Engineer: The target is thioredoxin from Pseudomonadota: MTTTWIRDIQGFAEFDEYVLNASHTQPVLVDFWADWCGPCLFLAPVLKQVIEDYQGQVLLAKVDTEEDENLKLAGRYKVRGFPTVVLIEKSEEVARFSSSRSVPYVREFVETHATLLS

The starting minibinder is: DNPEEVEAFRAEYLRFIEEQREYLEKRDAEELLREIRNAKSLDELWRVYFRFFRVFYRRSPEAYIRFFRDDDQ

Here is the predicted structure of the unmutated complex.
């Protein structure tokens, strides 16, 4: 199982490269999460499944908010609780959802909001 | 930081914590409110805000989960 479409973000520089810059070629789902957050841990395999289903058409960036620069990123996006997933295209937020969700829900979110190349 | 933006966030956050008081022990609520009133930057306010969710979840995971799902759905 490949993880090349899923990246753990370590601060501002990686966010710029692997989220903002990357979002000009593929939609990026940004998962703001924390290790104390049970719903975040439940959501992780759901997001992984969806990313694999889309075979590189959508990327996942995991932002662990227990890291200082990552916490500031969550503030920048005005994250109001965990988990929060933000869809970014062309360096801009397009849509978001919060709380743990099912695979069908996340697929519908991607189909509704993302610009997919097929 | 823009002082007007800091004060706007402080005011909204104070109101938010008062609305969530039923999910907090009295001591935790009072400590959070004190920290919000004393914060001097947006970064400080966001740190308190994210600590609130940690405190809430650790005291009542089931209430946290209901709060998130019920309010979003």

Analyst: Every structure and binding effect we discuss is computed rather than measured.

Engineer: Binder Arg47 forms a salt bridge with target Asp68 but lies near the positive Lys72. How does glutamate in place of Arg47 change affinity?

Analyst: It probably leaves it unchanged, so the start remains the incumbent. Glu47 only grazes target Leu71 and Lys72. Removing the repulsion may offset losing the bridge.

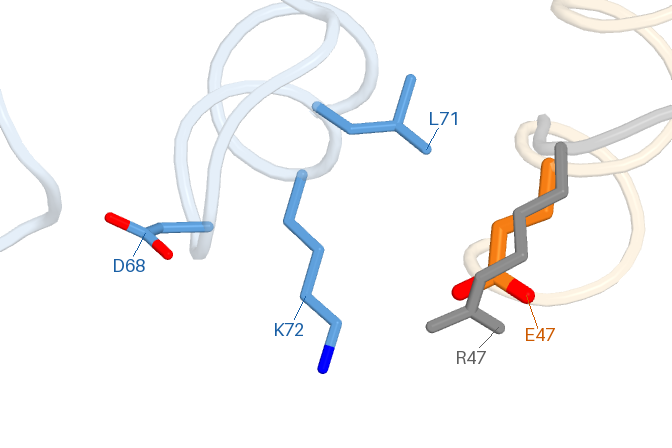
Glutamate (orange) in place of Arg47 (gray), with target Asp68, Leu71 and Lys72 (blue). Dashes in these pictures mark polar contacts in a single prediction; the discussion ignores those that don't recur across predictions.

Engineer: Binder Glu12 pairs with target Arg80. What does tyrosine in its place do to the interaction?

Analyst: Nothing notable is predicted, and Glu12 stays. The ring rests against Arg80, perhaps compensating for the lost salt bridge.

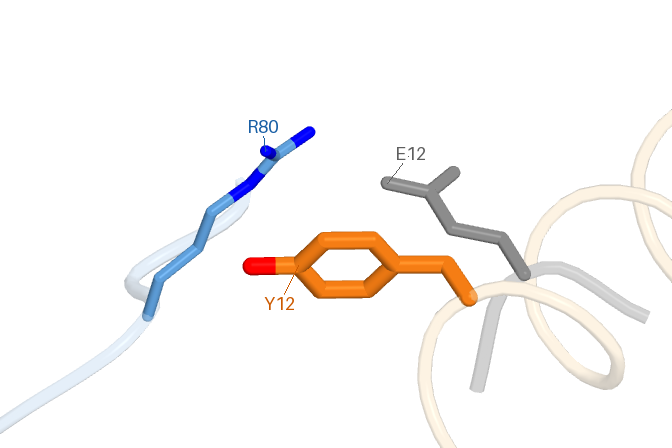
Tyrosine in place of Glu12, with target Arg80.

Engineer: Binder Phe53 lies against target Arg80 and Gly81. With leucine in its place, which way does binding move?

Analyst: Sharply upward in the prediction, making this the incumbent. Leu53 keeps both contacts and adds target Trp36 and Phe82. A smaller, branched hydrophobic side chain seems to fit better between these loops.

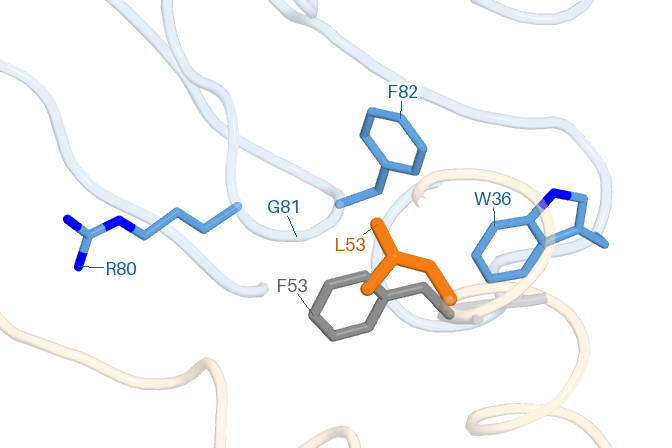
Leucine in place of Phe53, with target Trp36, Arg80, Gly81 and Phe82.

Engineer: Binder Tyr49 leans on target Arg80 and hydrogen-bonds to its backbone. Would glutamine in its place leave binding unaffected?

Analyst: No, predicted binding drops, so Tyr49 stays. Gln49 hardly reaches Arg80, suggesting that the ring supplies both packing surface and the reach for that bond.

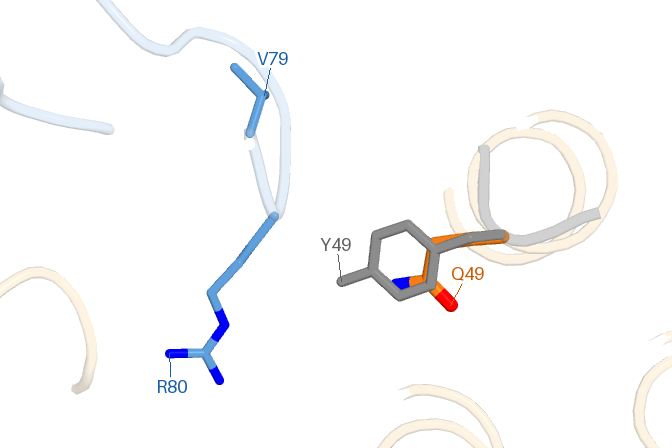
Glutamine in place of Tyr49, with target Val79 and Arg80.

Engineer: Binder Trp46 covers target Lys72, Gly75 and Arg76, while binder Asp71 pairs with target Arg101. Is glutamine in place of Trp46, with leucine in place of Asp71, deleterious?

Analyst: Yes, as modelled, and the incumbent stands. Gln46 touches target Gly75 and bonds to its backbone, while Leu71 meets target Arg80. The cost could come from losing either the broad ring or the salt bridge.

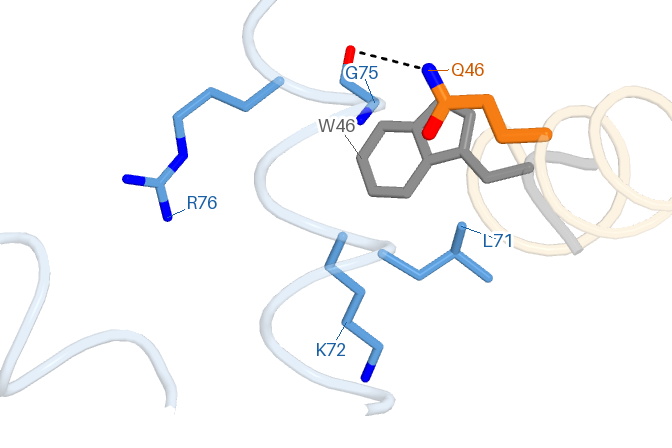
Glutamine in place of Trp46, with target Leu71, Lys72, Gly75 and Arg76.

Engineer: Binder Glu12 pairs with target Arg80, and binder Tyr57 contacts target Trp36 and Pro39 while bonding to the Gly38 backbone. How does glutamine in place of Glu12, with proline in place of Tyr57, change affinity?

Analyst: It probably lowers it greatly, and neither is kept. No reliable bound arrangement emerges. Proline may disrupt the binder's third helix, though this step cannot separate the mutations.

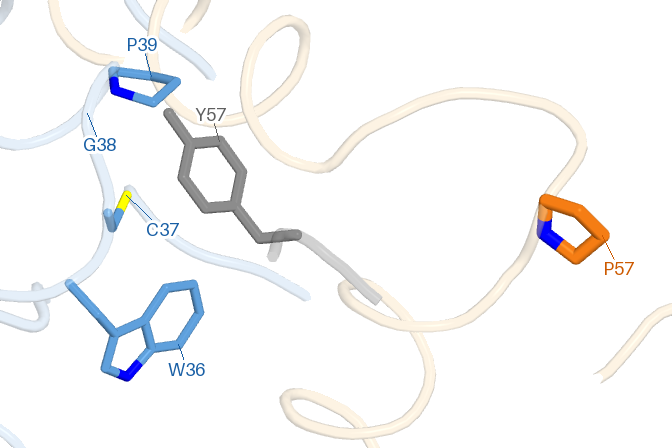
Proline in place of Tyr57, overlaid on the earlier design's pose, with target Trp36, Cys37, Gly38 and Pro39.

Engineer: Binder Phe68 touches target Arg80 and Gly81, and the backbone of binder Asp70 bonds to target Arg101. What does valine in place of Phe68, with leucine in place of Asp70, do?

Analyst: It tightens the modelled interaction, and both join the incumbent. Val68 sits against target Gly81, Ser98 and Ser99, while Leu70 has no lasting partner. Binder Arg69 gains hydrogen bonds to target Ser99 and the Ser100 backbone, so the pair may help the fourth helix settle.

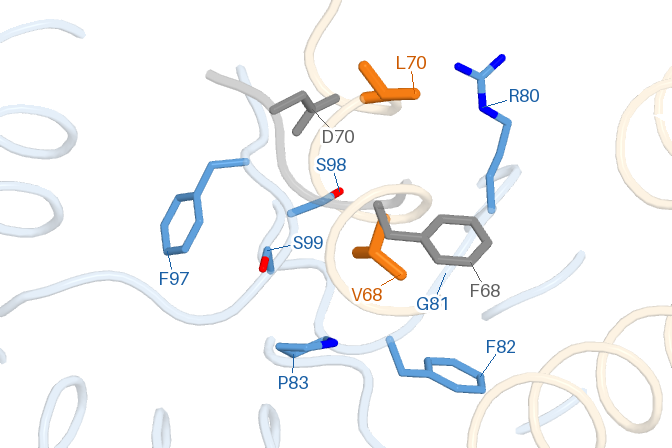
Valine and leucine in place of Phe68 and Asp70, with target Arg80, Gly81, Ser98 and Ser99.

Engineer: Binder Tyr57 meets target Trp36, Pro39 and the Gly38 backbone. Which way does tryptophan in its place move binding?

Analyst: No change is predicted, so Tyr57 stays. Trp57 covers the same loop and bonds to the backbone of target Trp36 instead. Either aromatic hydrogen-bond donor appears to serve.

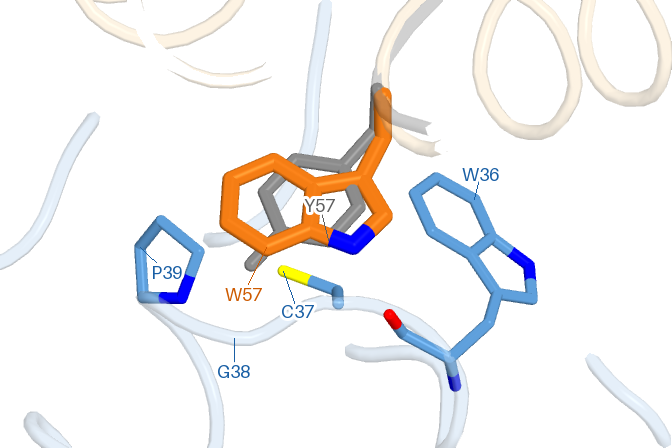
Tryptophan in place of Tyr57, with target Trp36, Cys37, Gly38 and Pro39.

Engineer: Binder Tyr49 and Asp71 both touch target Arg80, bonding respectively to its backbone and to target Ser98. Would arginine in place of Tyr49, with tyrosine in place of Asp71, leave binding unaffected?

Analyst: No, computed binding falls steeply, and neither is kept. Arg49 retains the backbone bond but puts positive charge beside Arg80. Tyr71 touches Arg80 without bonding to Ser98. Repulsion and added bulk are both plausible causes.

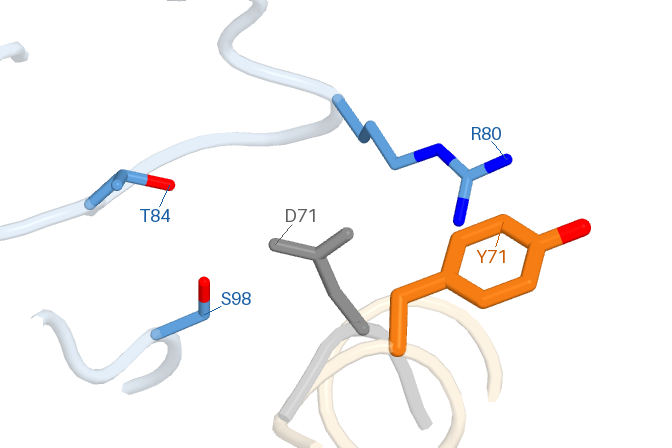
Tyrosine in place of Asp71, with target Arg80, Thr84 and Ser98.

Engineer: Binder Trp46 lies along the target helix at Lys72, Gly75 and Arg76. Is tyrosine in its place deleterious?

Analyst: No, it is predicted to be neutral, and Trp46 stays. Tyr46 keeps those contacts, and binder Asp43 gains a salt bridge to target Lys72. The smaller ring seems sufficient.

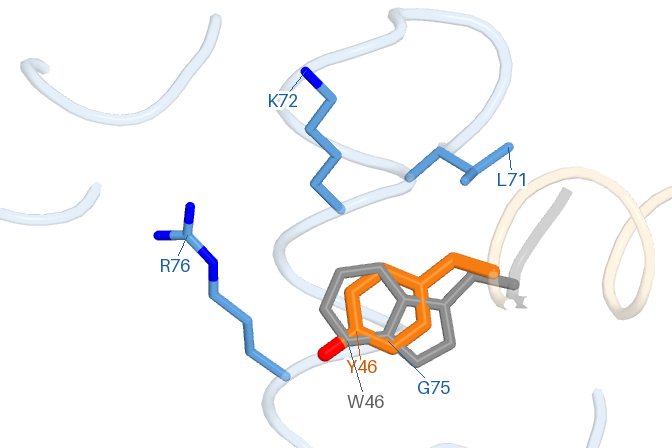
Tyrosine in place of Trp46, with target Leu71, Lys72, Gly75 and Arg76.

Engineer: Binder Phe16 touches target Arg80, and binder Val68 meets target Gly81, Ser98 and Ser99. How does leucine in place of Phe16, with alanine in place of Val68, change affinity?

Analyst: It probably stays level, so the incumbent holds. Leu16 still reaches Arg80, while Ala68 only brushes target Phe82, Ser98 and Ser99. Neither position seems to need a large ring.

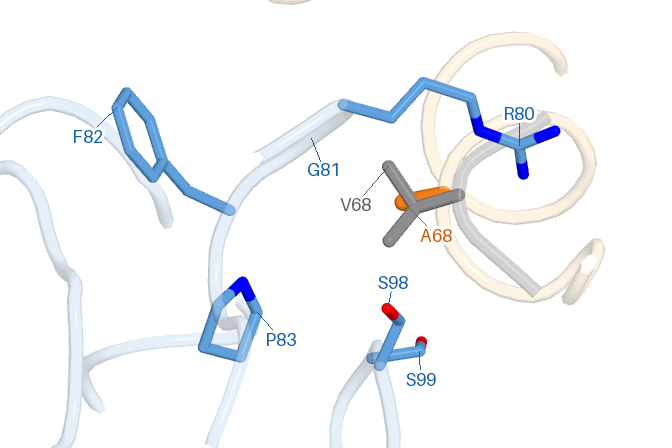
Alanine in place of Val68, with target Gly81, Phe82, Ser98 and Ser99.

Engineer: Binder Phe16 and Asp71 both contact target Arg80, and Asp71 bonds to target Ser98. What does isoleucine in place of Phe16, with leucine in place of Asp71, do?

Analyst: It tightens the predicted interaction, and both are carried forward. Ile16 scarcely meets Arg80, while Leu71 rests on it and gives up the Ser98 bond. Leucine may suit arginine's hydrocarbon stem, but the contacts do not clearly explain the gain, and neither mutation earns sole credit.

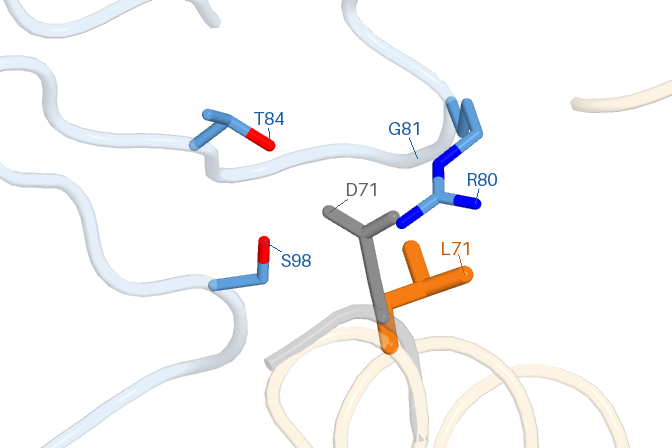
Leucine in place of Asp71, with target Arg80, Gly81, Thr84 and Ser98.

Engineer: Binder Trp46 covers target Lys72, Gly75 and Arg76. Binder Asp72 touches target Phe97, bonds to Ser98 and pairs with Arg101. Which way does binding go with aspartate in place of Trp46 and asparagine in place of Asp72?

Analyst: Neither way, as modelled, and the incumbent remains. Asp46 skims target Gly75, while Asn72 meets target Arg96 and keeps a Ser98 bond. New contacts from binder Tyr13 to target Arg80 and binder Asp43 to target Lys72 may compensate.

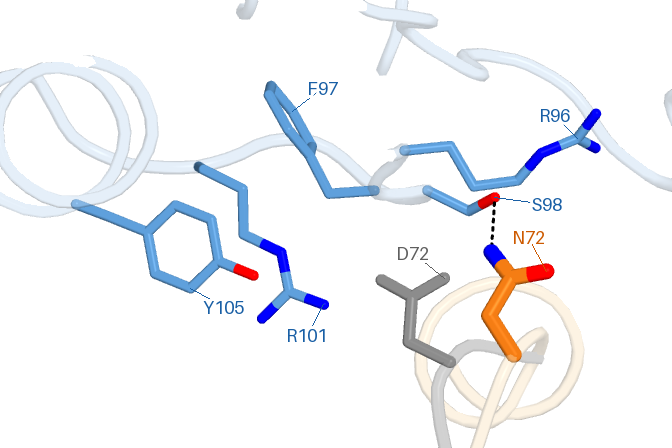
Asparagine in place of Asp72, with target Arg96, Phe97, Ser98 and Arg101.

Engineer: Binder Tyr49 holds target Arg80, and binder Asp72 engages target Phe97, Ser98 and Arg101. Would valine in place of Tyr49, with leucine in place of Asp72, leave binding unaffected?

Analyst: No, a large drop is expected, so neither is kept. Val49 has no stable contact, and Leu72 touches only target Arg96. Neither side chain can hydrogen-bond, so the pair likely loses polar anchors at both sites.

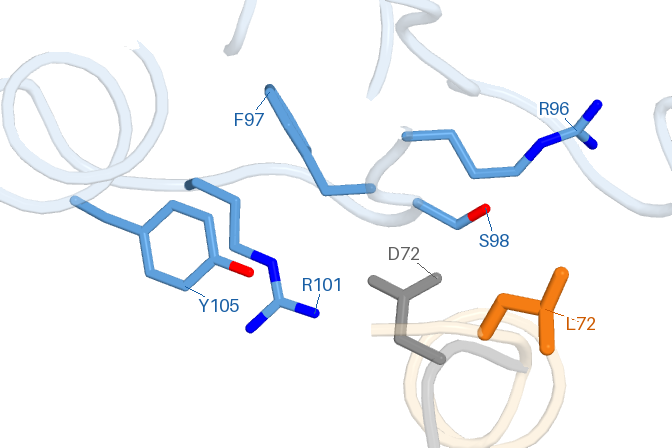
Leucine in place of Asp72, with target Arg96, Phe97, Ser98 and Arg101.

Engineer: Binder Arg54 lies against target Trp36. Is lysine in its place deleterious?

Analyst: No, the prediction is neutral, and Arg54 stays. Lys54 keeps that contact and adds a salt bridge to target Glu66, perhaps worth little in competition with water.

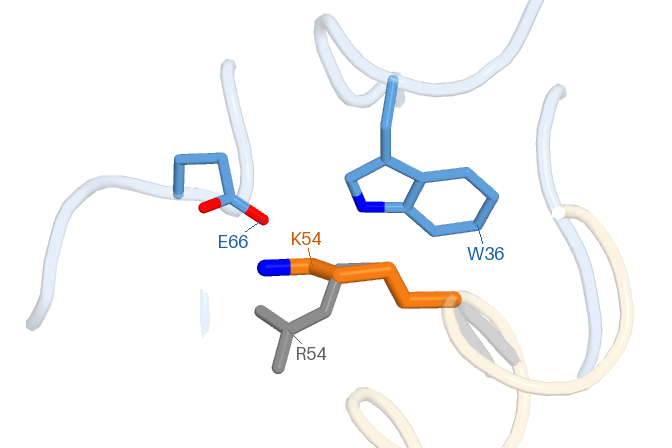
Lysine in place of Arg54, with target Trp36 and Glu66.

Engineer: Binder Arg54 contacts target Trp36, which binder Arg58 only grazes. How does valine in place of Arg54, with leucine in place of Arg58, change affinity?

Analyst: Probably not appreciably, so the incumbent stands. Val54 still meets Trp36, and Leu58 finds no steady partner. Neither positive charge appears necessary.

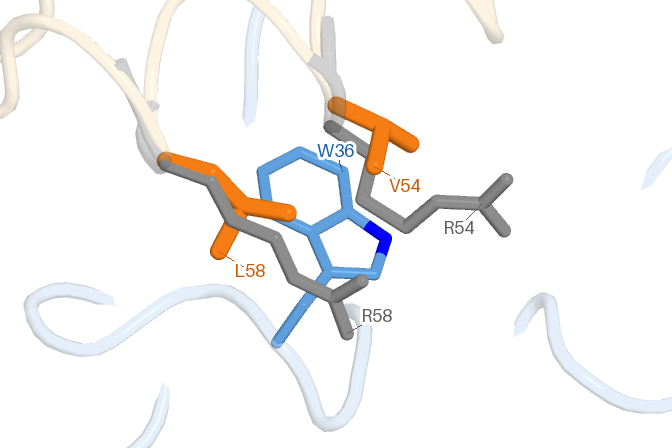
Valine and leucine in place of Arg54 and Arg58, with target Trp36.

Engineer: Binder Trp46 covers target Lys72, Gly75 and Arg76, and binder Phe50 meets target Leu71, Ala74, Gly75 and Phe82. What does asparagine in place of Trp46, with serine in place of Phe50, do?

Analyst: The modelled interaction holds, and neither is adopted. Asn46 brushes target Leu71 and Gly75, while Ser50 keeps only target Leu71. Binder Tyr13 and Asp43 again gain contacts, which may offset the missing rings.

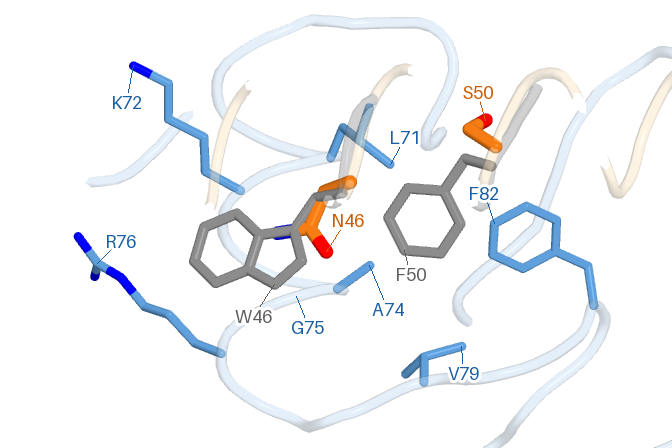
Asparagine and serine in place of Trp46 and Phe50, with target Leu71, Lys72, Gly75 and Phe82.

Engineer: Binder Phe67 makes glancing contact with target Arg80. Which way does histidine in its place move binding?

Analyst: No shift is predicted, so Phe67 stays. His67 bonds to the Arg80 backbone, possibly just repaying the cost of shedding water.

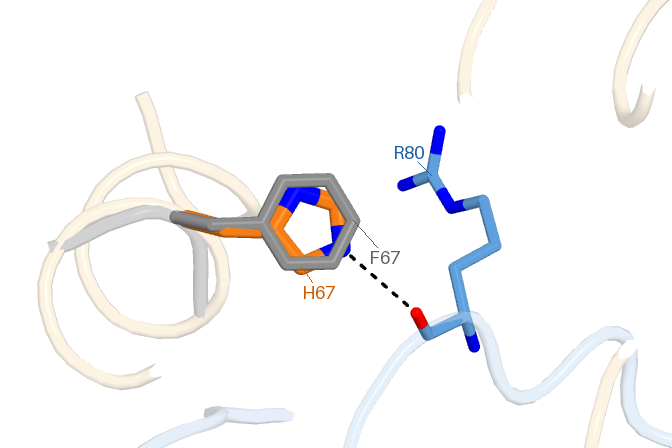
Histidine in place of Phe67, with target Arg80.

Engineer: Which design ranks best overall?

Analyst: The incumbent, predicted to bind far better than the start. It has isoleucine in place of Phe16, valine in place of Phe68, and leucine in place of Phe53, Asp70 and Asp71: DNPEEVEAFRAEYLRIIEEQREYLEKRDAEELLREIRNAKSLDELWRVYFRFLRVFYRRSPEAYIRFVRLLDQ

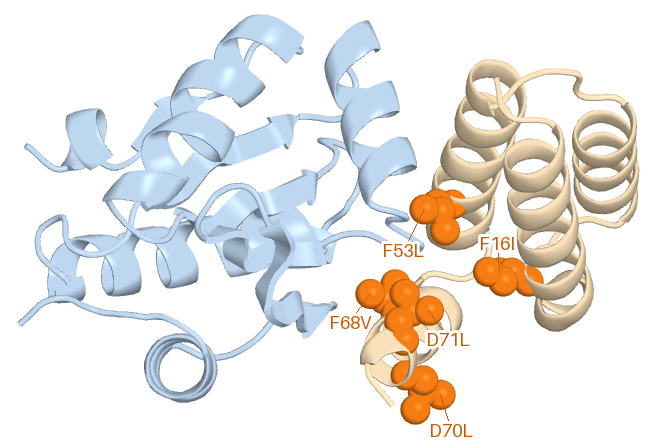
The final complex, with the target pale blue, the binder pale orange and side chains that differ from the start as orange spheres.

Engineer: What does this target want from a binder?

Analyst: The predictions favor a close fit to the target loops around Trp36 and Arg80 to Phe82. The clearest preferences on the binder are leucine over phenylalanine at 53, between those loops, and tyrosine at 49, reaching the Arg80 backbone. Tyrosine or tryptophan suits 57.

Paired mutations give less certain support to a small hydrophobic side chain at 68 alongside Leu70, Ile16 together with Leu71, and aspartate or asparagine at 72 for bonding to target Ser98. Binder positions 47, 50, 54, 58 and 67 tolerate the changes tried. Position 46 often does too, although glutamine there with Leu71 fares worse in an earlier design.

The predictions argue against replacing Tyr49 and, on paired evidence, against proline at 57, tyrosine at 71 or leucine at 72. An extra salt bridge or hydrogen bond does not by itself promise stronger predicted binding.